# Nanobody edits against a mycobacterial DUF1643 protein

The target is a DUF1643 domain-containing protein from Mycobacterium.

Target sequence: MPDQLAIDVGSGAGAHISTCGTYRYRLWRQWDTTKPLLGWVMLNPATADAQTDDPTIRRCKGFARNWGYGGIVVRNLFALRSTAPAALDDHPAPIGPDNDTELMLCHEQPVTVMAWGAFAPRKRAQAVARLLWDNYTAHPDTGRLAVLGWTASRMPRHPLYVPAATEPEYCDQTELFDGG

Starting nanobody, numbered sequentially along the chain: QVQLQESGGGTVQPGGSLKLSCSAAPERGLLVVAMGWFRQAPGQEREFVAGINLVRGTTYYADSVKGRFTISRDNAMNAVYLQMNSVKAEDTAVYYCAASLLPRNLRRESSYLYWGQGTQVTVSS

Here is the predicted structure of the unmutated complex.
């Protein structure tokens, strides 16, 4: 049986949160229904929920507005809701049972920006990058992966750590996988 | 996919004018937020001519066409135009329309994902 609730609060806002409240699989904000949503994949949910934005969500909305998009859809490497990254190491199931299924829906957005930052565990980040790439490749008419840039350790930069005028970059197969 | 169709190519005398058009037909769910014009003369690499950010309206031009060419868009933002004035023999080329889903460096060919078939412009006396 599904273990999450789709909470649509009207005015284009909502989230898919597990019944127990532990996991947030998706958050969305839509301000112009005539335009598509911009996808985001970050590390894990912090304080934002169906009704409330946090600084990261506000910044993602700002980028999407500046780029002409009508909203955002936010997914994460880990669905565990926490403000402390160390909790991801301590929790027995930080990914969440439905999170990879949710990540496989990224093709619903014409562009998904990977933006999980330098502190993401490399093994999980690589697995999700592969999952997202394969998903768009399986749906060739639907879109592309992008980043706001790369950290020195070759991780996608987080939206709070780049200027608001930052231009995105499309990802290609070499940038994602040939570094090895 | 985004279908791009150029029109308006042809023969024009040196010093004359020509207006190119490009219509974009994005598949449902895609948003074109930038468009540009490139050109390729025989034996040369394709080069940037002009670009426009469709959200902000900001325009960009190659130095070789600045002051002579103008890129513009219609109010529906489903077409762009290249007004070519004071044309020169070196403007002879196939002109390609291009489109992007993201606003990035509009002067670079790699910033564009979708390309038209091209339209020939010939400047001859």

All structures and binding effects here are model predictions, and experiments might show something different.

## Trial 1: L101→Y

L101→Y, in the binder's CDR3, is predicted to strongly disfavor binding to the target. In the parent sequence, L101 forms backbone hydrogen bonds with target Y69 and Y170 and rests against target V111. With tyrosine there, the binder cannot be placed reliably. The likely reason is that a long aromatic side chain does not fit where the backbone lies so close to the target. The edit is dropped.

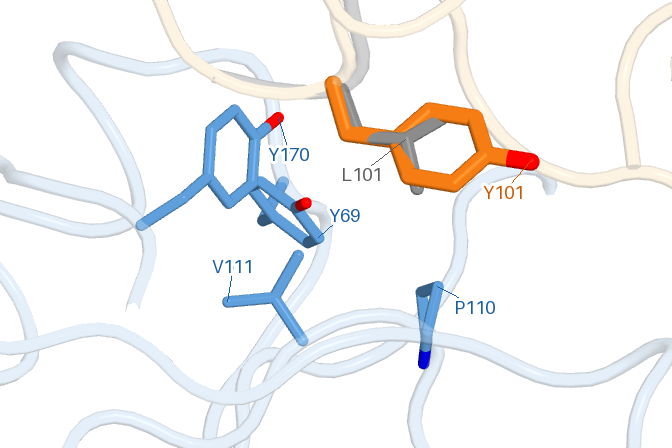
L101→Y beside target Y69, P110, V111 and Y170, with the old side chain gray, the new one orange and target residues blue. In every panel, a dashed line is a polar contact in that particular model; the description keeps to bonds found in a majority of the models.

## Trial 2: S100→D

The S100→D variant's predicted grip on the target is tighter than before. This CDR3 serine hydrogen-bonds to target Y170. Aspartate keeps that bond and also lies against the tyrosine, while binder L31 gains contact with target K35. A carboxylate is a good hydrogen-bond acceptor, which together with the closer fit may explain the gain. D100 enters the parent sequence.

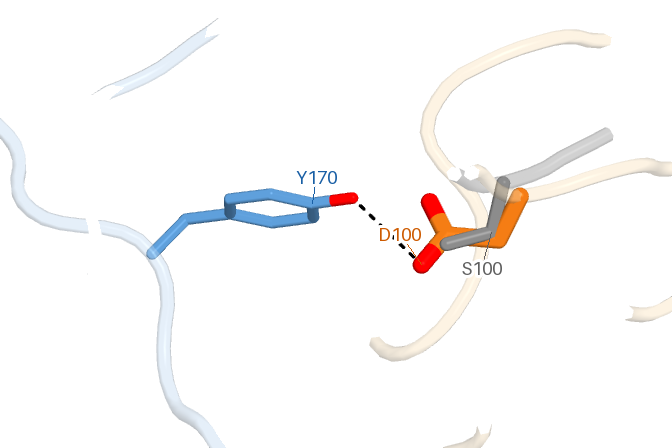
S100→D beside target Y170.

## Trial 3: V33→A

Judged against the parent sequence, V33→A confers diminished binding in the model. Valine and alanine at this CDR1 position both only graze target W67. The differences appear elsewhere: binder L31 trades target K35 for G68, and binder L102 loses contact with target V111. Valine may help support the neighboring loops in this particular sequence, and it is retained.

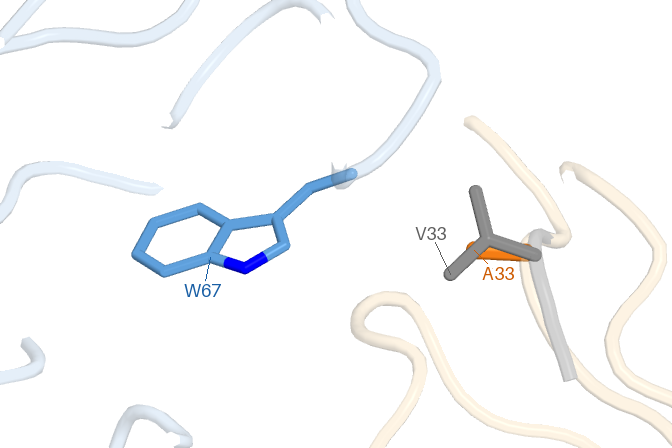
V33→A near target W67.

## Trial 4: V55→W, L101→I and P103→Y

Together, V55→W in CDR2 and L101→I and P103→Y in CDR3 are predicted to strongly disfavor binding. In the parent sequence, V55 meets target G68, P103 lies against target W67, and L101 contacts target V111 while making a backbone hydrogen bond with target Y69. The variant has no dependable bound structure. Two new aromatics may crowd the surface, and isoleucine's branching may disturb the backbone bond, but no single edit can be blamed. All three are dropped.

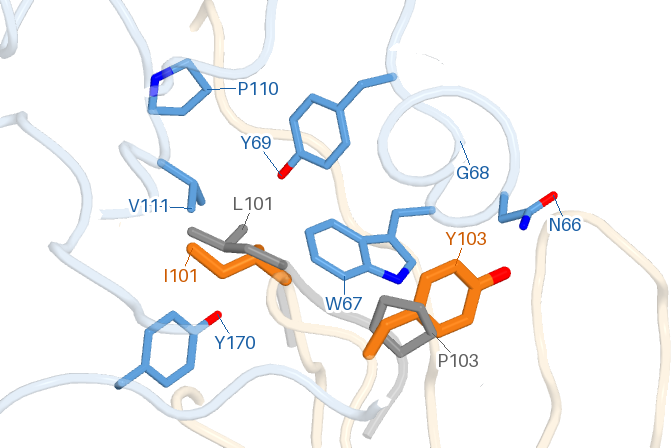
P103→Y and L101→I, with the variant overlaid on the earlier pose, near target W67, Y69, V111 and Y170.

## Trial 5: R104→G

The R104→G variant is expected to hold the target more loosely than before. This CDR3 arginine lies along target P168 and Y170, whereas glycine only skims target E167 and P168. Binder N105 also loses its backbone hydrogen bond to target E167, although binder L31 gains contact with target G68. Lost packing and a more flexible loop plausibly account for the cost here. The parent sequence keeps R104.

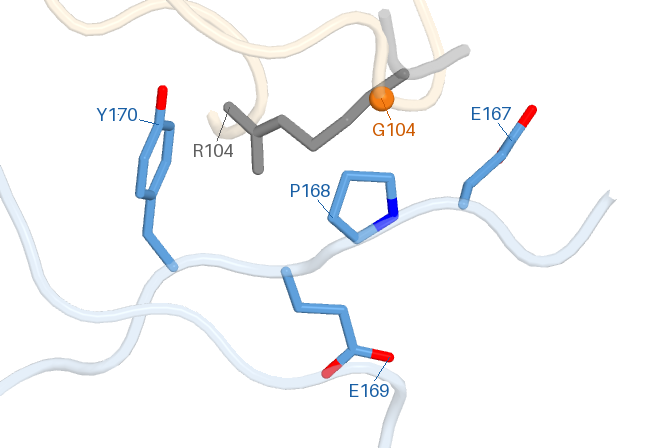
R104→G beside target E167, P168, E169 and Y170.

## Trial 6: R104→E

Compared with the parent sequence, R104→E gives greatly diminished predicted binding. Glutamate touches target P168 and Y170 just as arginine does, so the contacts do not explain the loss. Charge may: the edit puts an acid near target E167 and E169, where repulsion could cost more than simply removing the side chain. The edit is not kept.

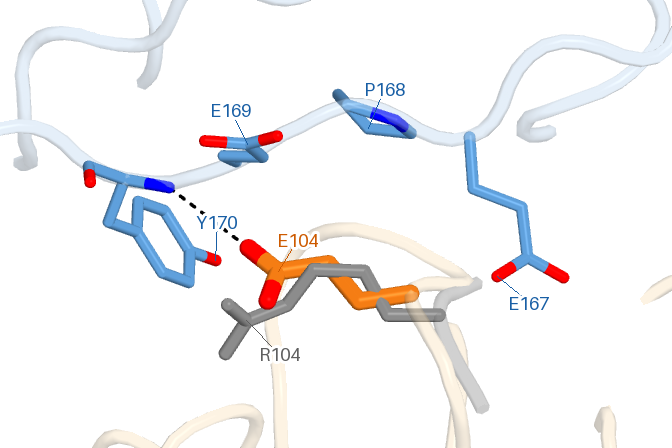
R104→E beside target E167, P168, E169 and Y170.

## Trial 7: L31→Q

L31→Q, within the binder's CDR1, is computed to weigh heavily against binding. Leucine nestles against target K35, P36 and Y69. Of these, glutamine keeps only P36, and it adds a hydrogen bond to the backbone of target G68. That bond apparently cannot repay the lost hydrophobic contact and the cost of taking an amide out of water. L31 stays.

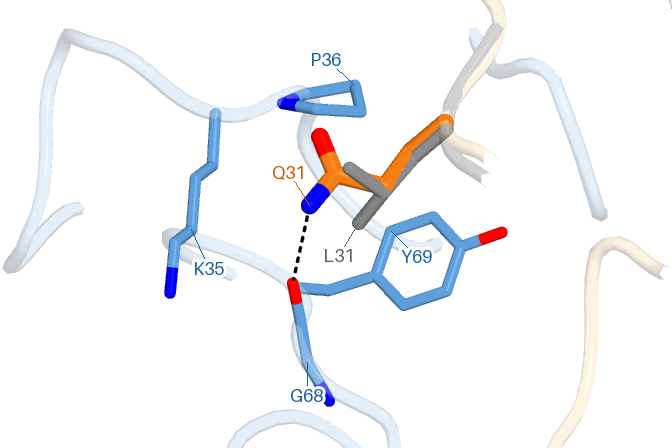
L31→Q among target K35, P36, G68 and Y69.

## Trial 8: D100→F

The D100→F variant's modelled grip is far looser than before. Aspartate both touches and hydrogen-bonds to target Y170, while the phenylalanine variant yields no trustworthy placement. Serine and aspartate are both small and polar, which suggests that a bulky ring unable to make their hydrogen bond suits this site poorly. The parent sequence is unchanged.

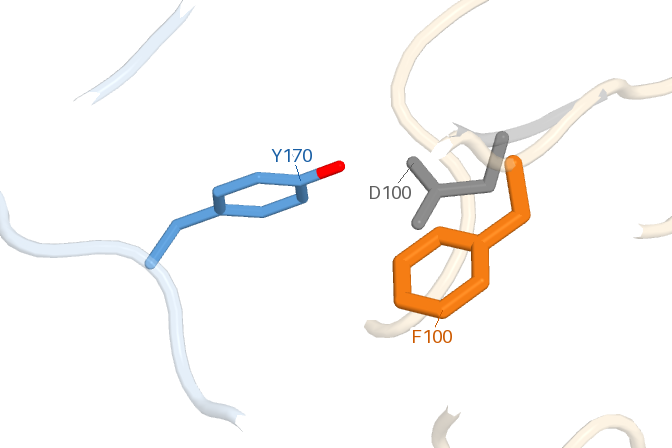
D100→F beside target Y170, with the variant overlaid on the earlier pose.

## Trial 9: G29→Y

Judged against the parent sequence, G29→Y confers essentially no change in predicted binding. This CDR1 glycine has only glancing contact with target P36 and P110. Tyrosine reaches target D141, leaning on it and hydrogen-bonding to its backbone. The new contacts bring no net benefit, perhaps because fixing a large side chain in place offsets them. The edit is not carried forward.

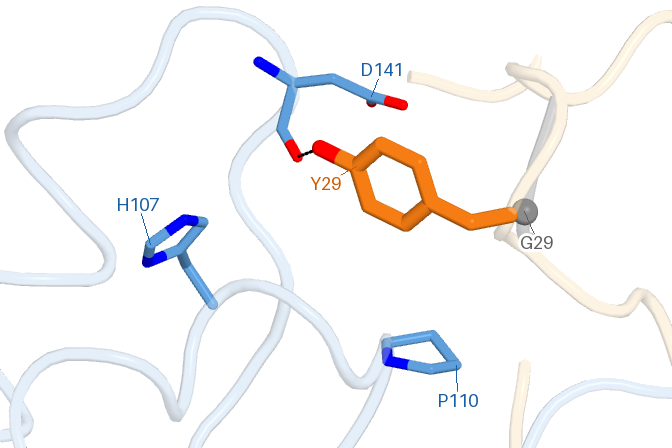
G29→Y near target H107, P110 and D141.

## Trial 10: L30→F

L30→F, in CDR1, is predicted to disfavor binding. Leucine sits against target P110. Phenylalanine keeps that contact and extends to target T142 and G143, while binder L31 picks up target G68. These added contacts do not explain the decline, though the rigid ring may fit the loops less comfortably than leucine does. L30 is retained.

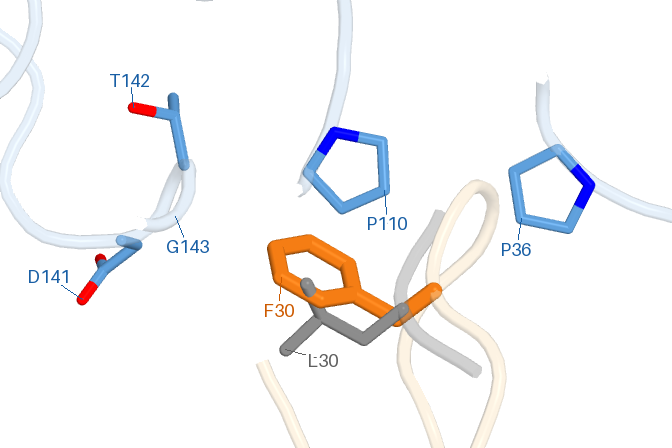
L30→F near target P36, P110, D141, T142 and G143.

## Trial 11: R104→W

The R104→W variant is predicted to grip the target much more loosely than before. Arginine contacts target P168 and Y170, whereas tryptophan leaves Y170 and lies across target E167, P168 and E169. A bulky, uncharged ring is probably a poor partner for this acidic stretch, and it fares worse than glycine does. The edit is dropped.

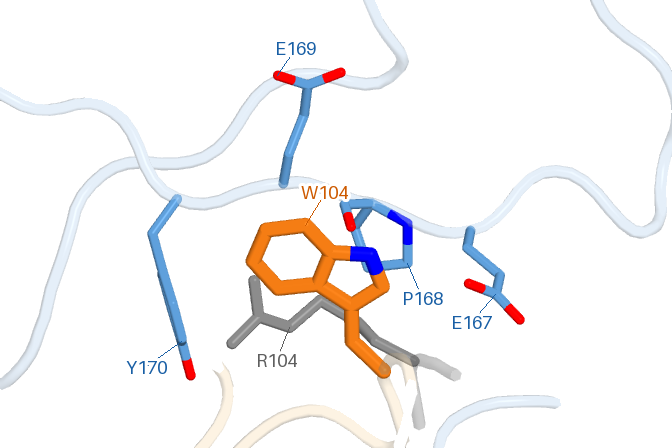
R104→W beside target E167, P168, E169 and Y170.

## Trial 12: G29→N

Relative to the parent sequence, G29→N confers improved predicted binding. Where glycine merely brushes target P36 and P110, asparagine settles against P36. Over in CDR3, binder R104 also gains contact with target E167. Since tyrosine at position 29 reaches target D141 without benefit, a modest side chain directed toward P36 seems the better match. N29 joins D100 in the parent sequence.

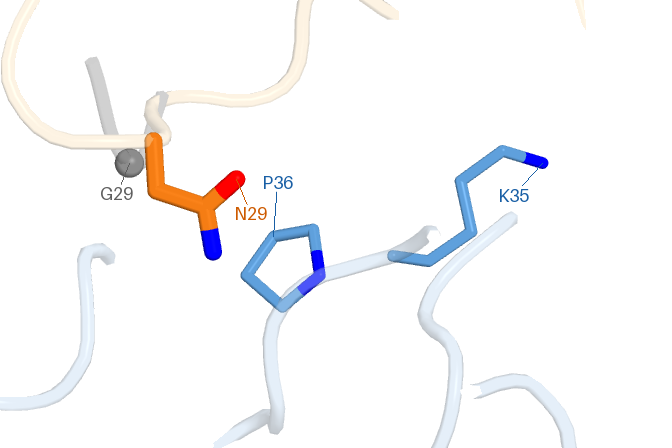
G29→N beside target K35 and P36.

## Trial 13: L30→F, V33→L and R104→P

L30→F and V33→L in CDR1, combined with R104→P in CDR3, strongly disfavor binding in the model. In the parent sequence, L30 meets target P110, V33 grazes target W67, and R104 runs along target E167, P168 and Y170. No reliable complex emerges for the variant. L30→F is unfavorable alone in trial 10, and proline could distort CDR3, but each edit's share of this loss is unknown. None is kept.

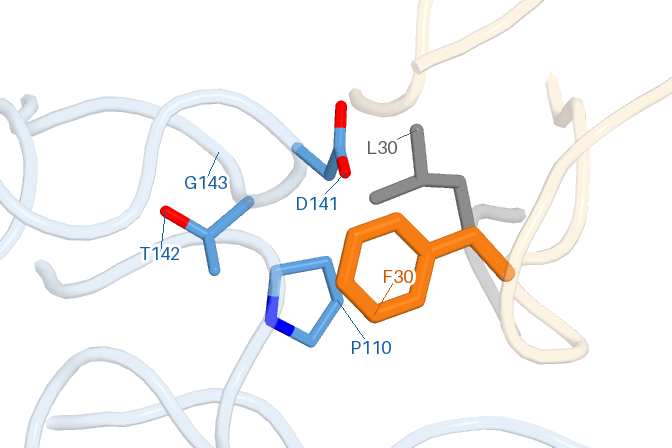
L30→F near target P110, D141, T142 and G143.

## Trial 14: R28→M, P103→L and L113→I

With R28→M, P103→L and L113→I, the binder's computed grip is far looser than before. In the parent sequence, R28 in CDR1 forms a salt bridge with target D141 and touches target T142. In CDR3, P103 rests on target W67 and L113 on target Y170. The variant's position on the target is too uncertain to assign contacts. Methionine cannot form the salt bridge, and the other edits may loosen or reshape CDR3, so any of them could contribute. The parent sequence stands.

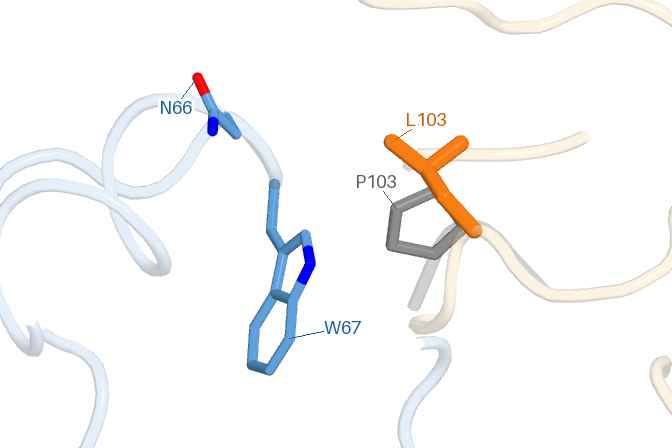
P103→L beside target N66 and W67, with the variant overlaid on the earlier pose.

## Trial 15: V33→A, D100→S and R104→G

Judged against the parent sequence, V33→A, D100→S and R104→G together confer improved predicted binding. A33, like valine, only brushes target W67. S100 keeps the hydrogen bond to target Y170 without aspartate's packing, and G104 reduces arginine's contacts with target E167, P168 and Y170 to a light touch on the first two. Binder L31 loses target K35, and target E167 loses both its backbone hydrogen bond with binder N105 and its salt bridge with binder R108.

The contacts do not explain this gain. Earlier, before N29 is present, V33→A and R104→G each fare worse alone, and serine trails aspartate at position 100. The effects therefore seem to depend on one another or on N29, perhaps through loop shape. All three edits are kept.

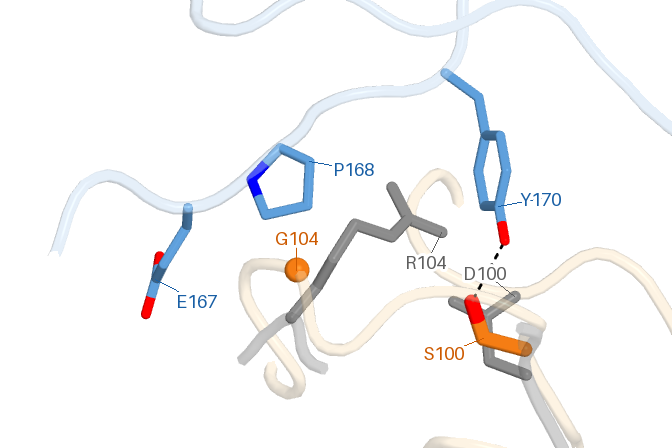
R104→G and D100→S near target E167, P168 and Y170.

## Final design

The best design overall comes from trial 15. It differs from the start by G29→N, V33→A and R104→G, with position 100 back at serine. It is predicted to bind far better than the starting nanobody, and its interface is modelled with confidence.

Final sequence: QVQLQESGGGTVQPGGSLKLSCSAAPERNLLVAAMGWFRQAPGQEREFVAGINLVRGTTYYADSVKGRFTISRDNAMNAVYLQMNSVKAEDTAVYYCAASLLPGNLRRESSYLYWGQGTQVTVSS

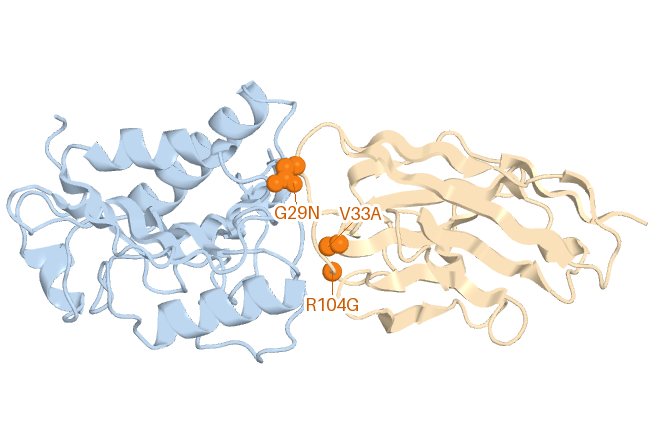
The whole final complex, with the target pale blue, the binder pale orange and side chains that differ from the start as orange spheres.

## What this target wants from a binder

The predictions favor a largely hydrophobic interface secured by backbone hydrogen bonds. In CDR3, L101 makes backbone bonds with target Y69 and Y170 and touches target V111. L102 adds a backbone bond to target Y170 and contacts target W67, V111, P168 and Y170, while P103 rests on target W67. Aliphatic side chains surround this center: L30 on target P110, L31 on target P36, G68 and Y69, V55 on target W67 and G68, and L113 on target R144 and Y170.

Binder position 100 does best with a small hydrogen-bonding partner for target Y170, and position 29 with asparagine. A33 and G104 are favored only in combination, alongside N29 and S100.

The predictions argue against aromatic rings at binder positions 30, 100, 101 and 104, glutamine in place of L31, and a negative charge at 104, near the target's glutamates. Extra contacts alone are a poor guide to predicted binding, and edits that lose separately can still gain as a set.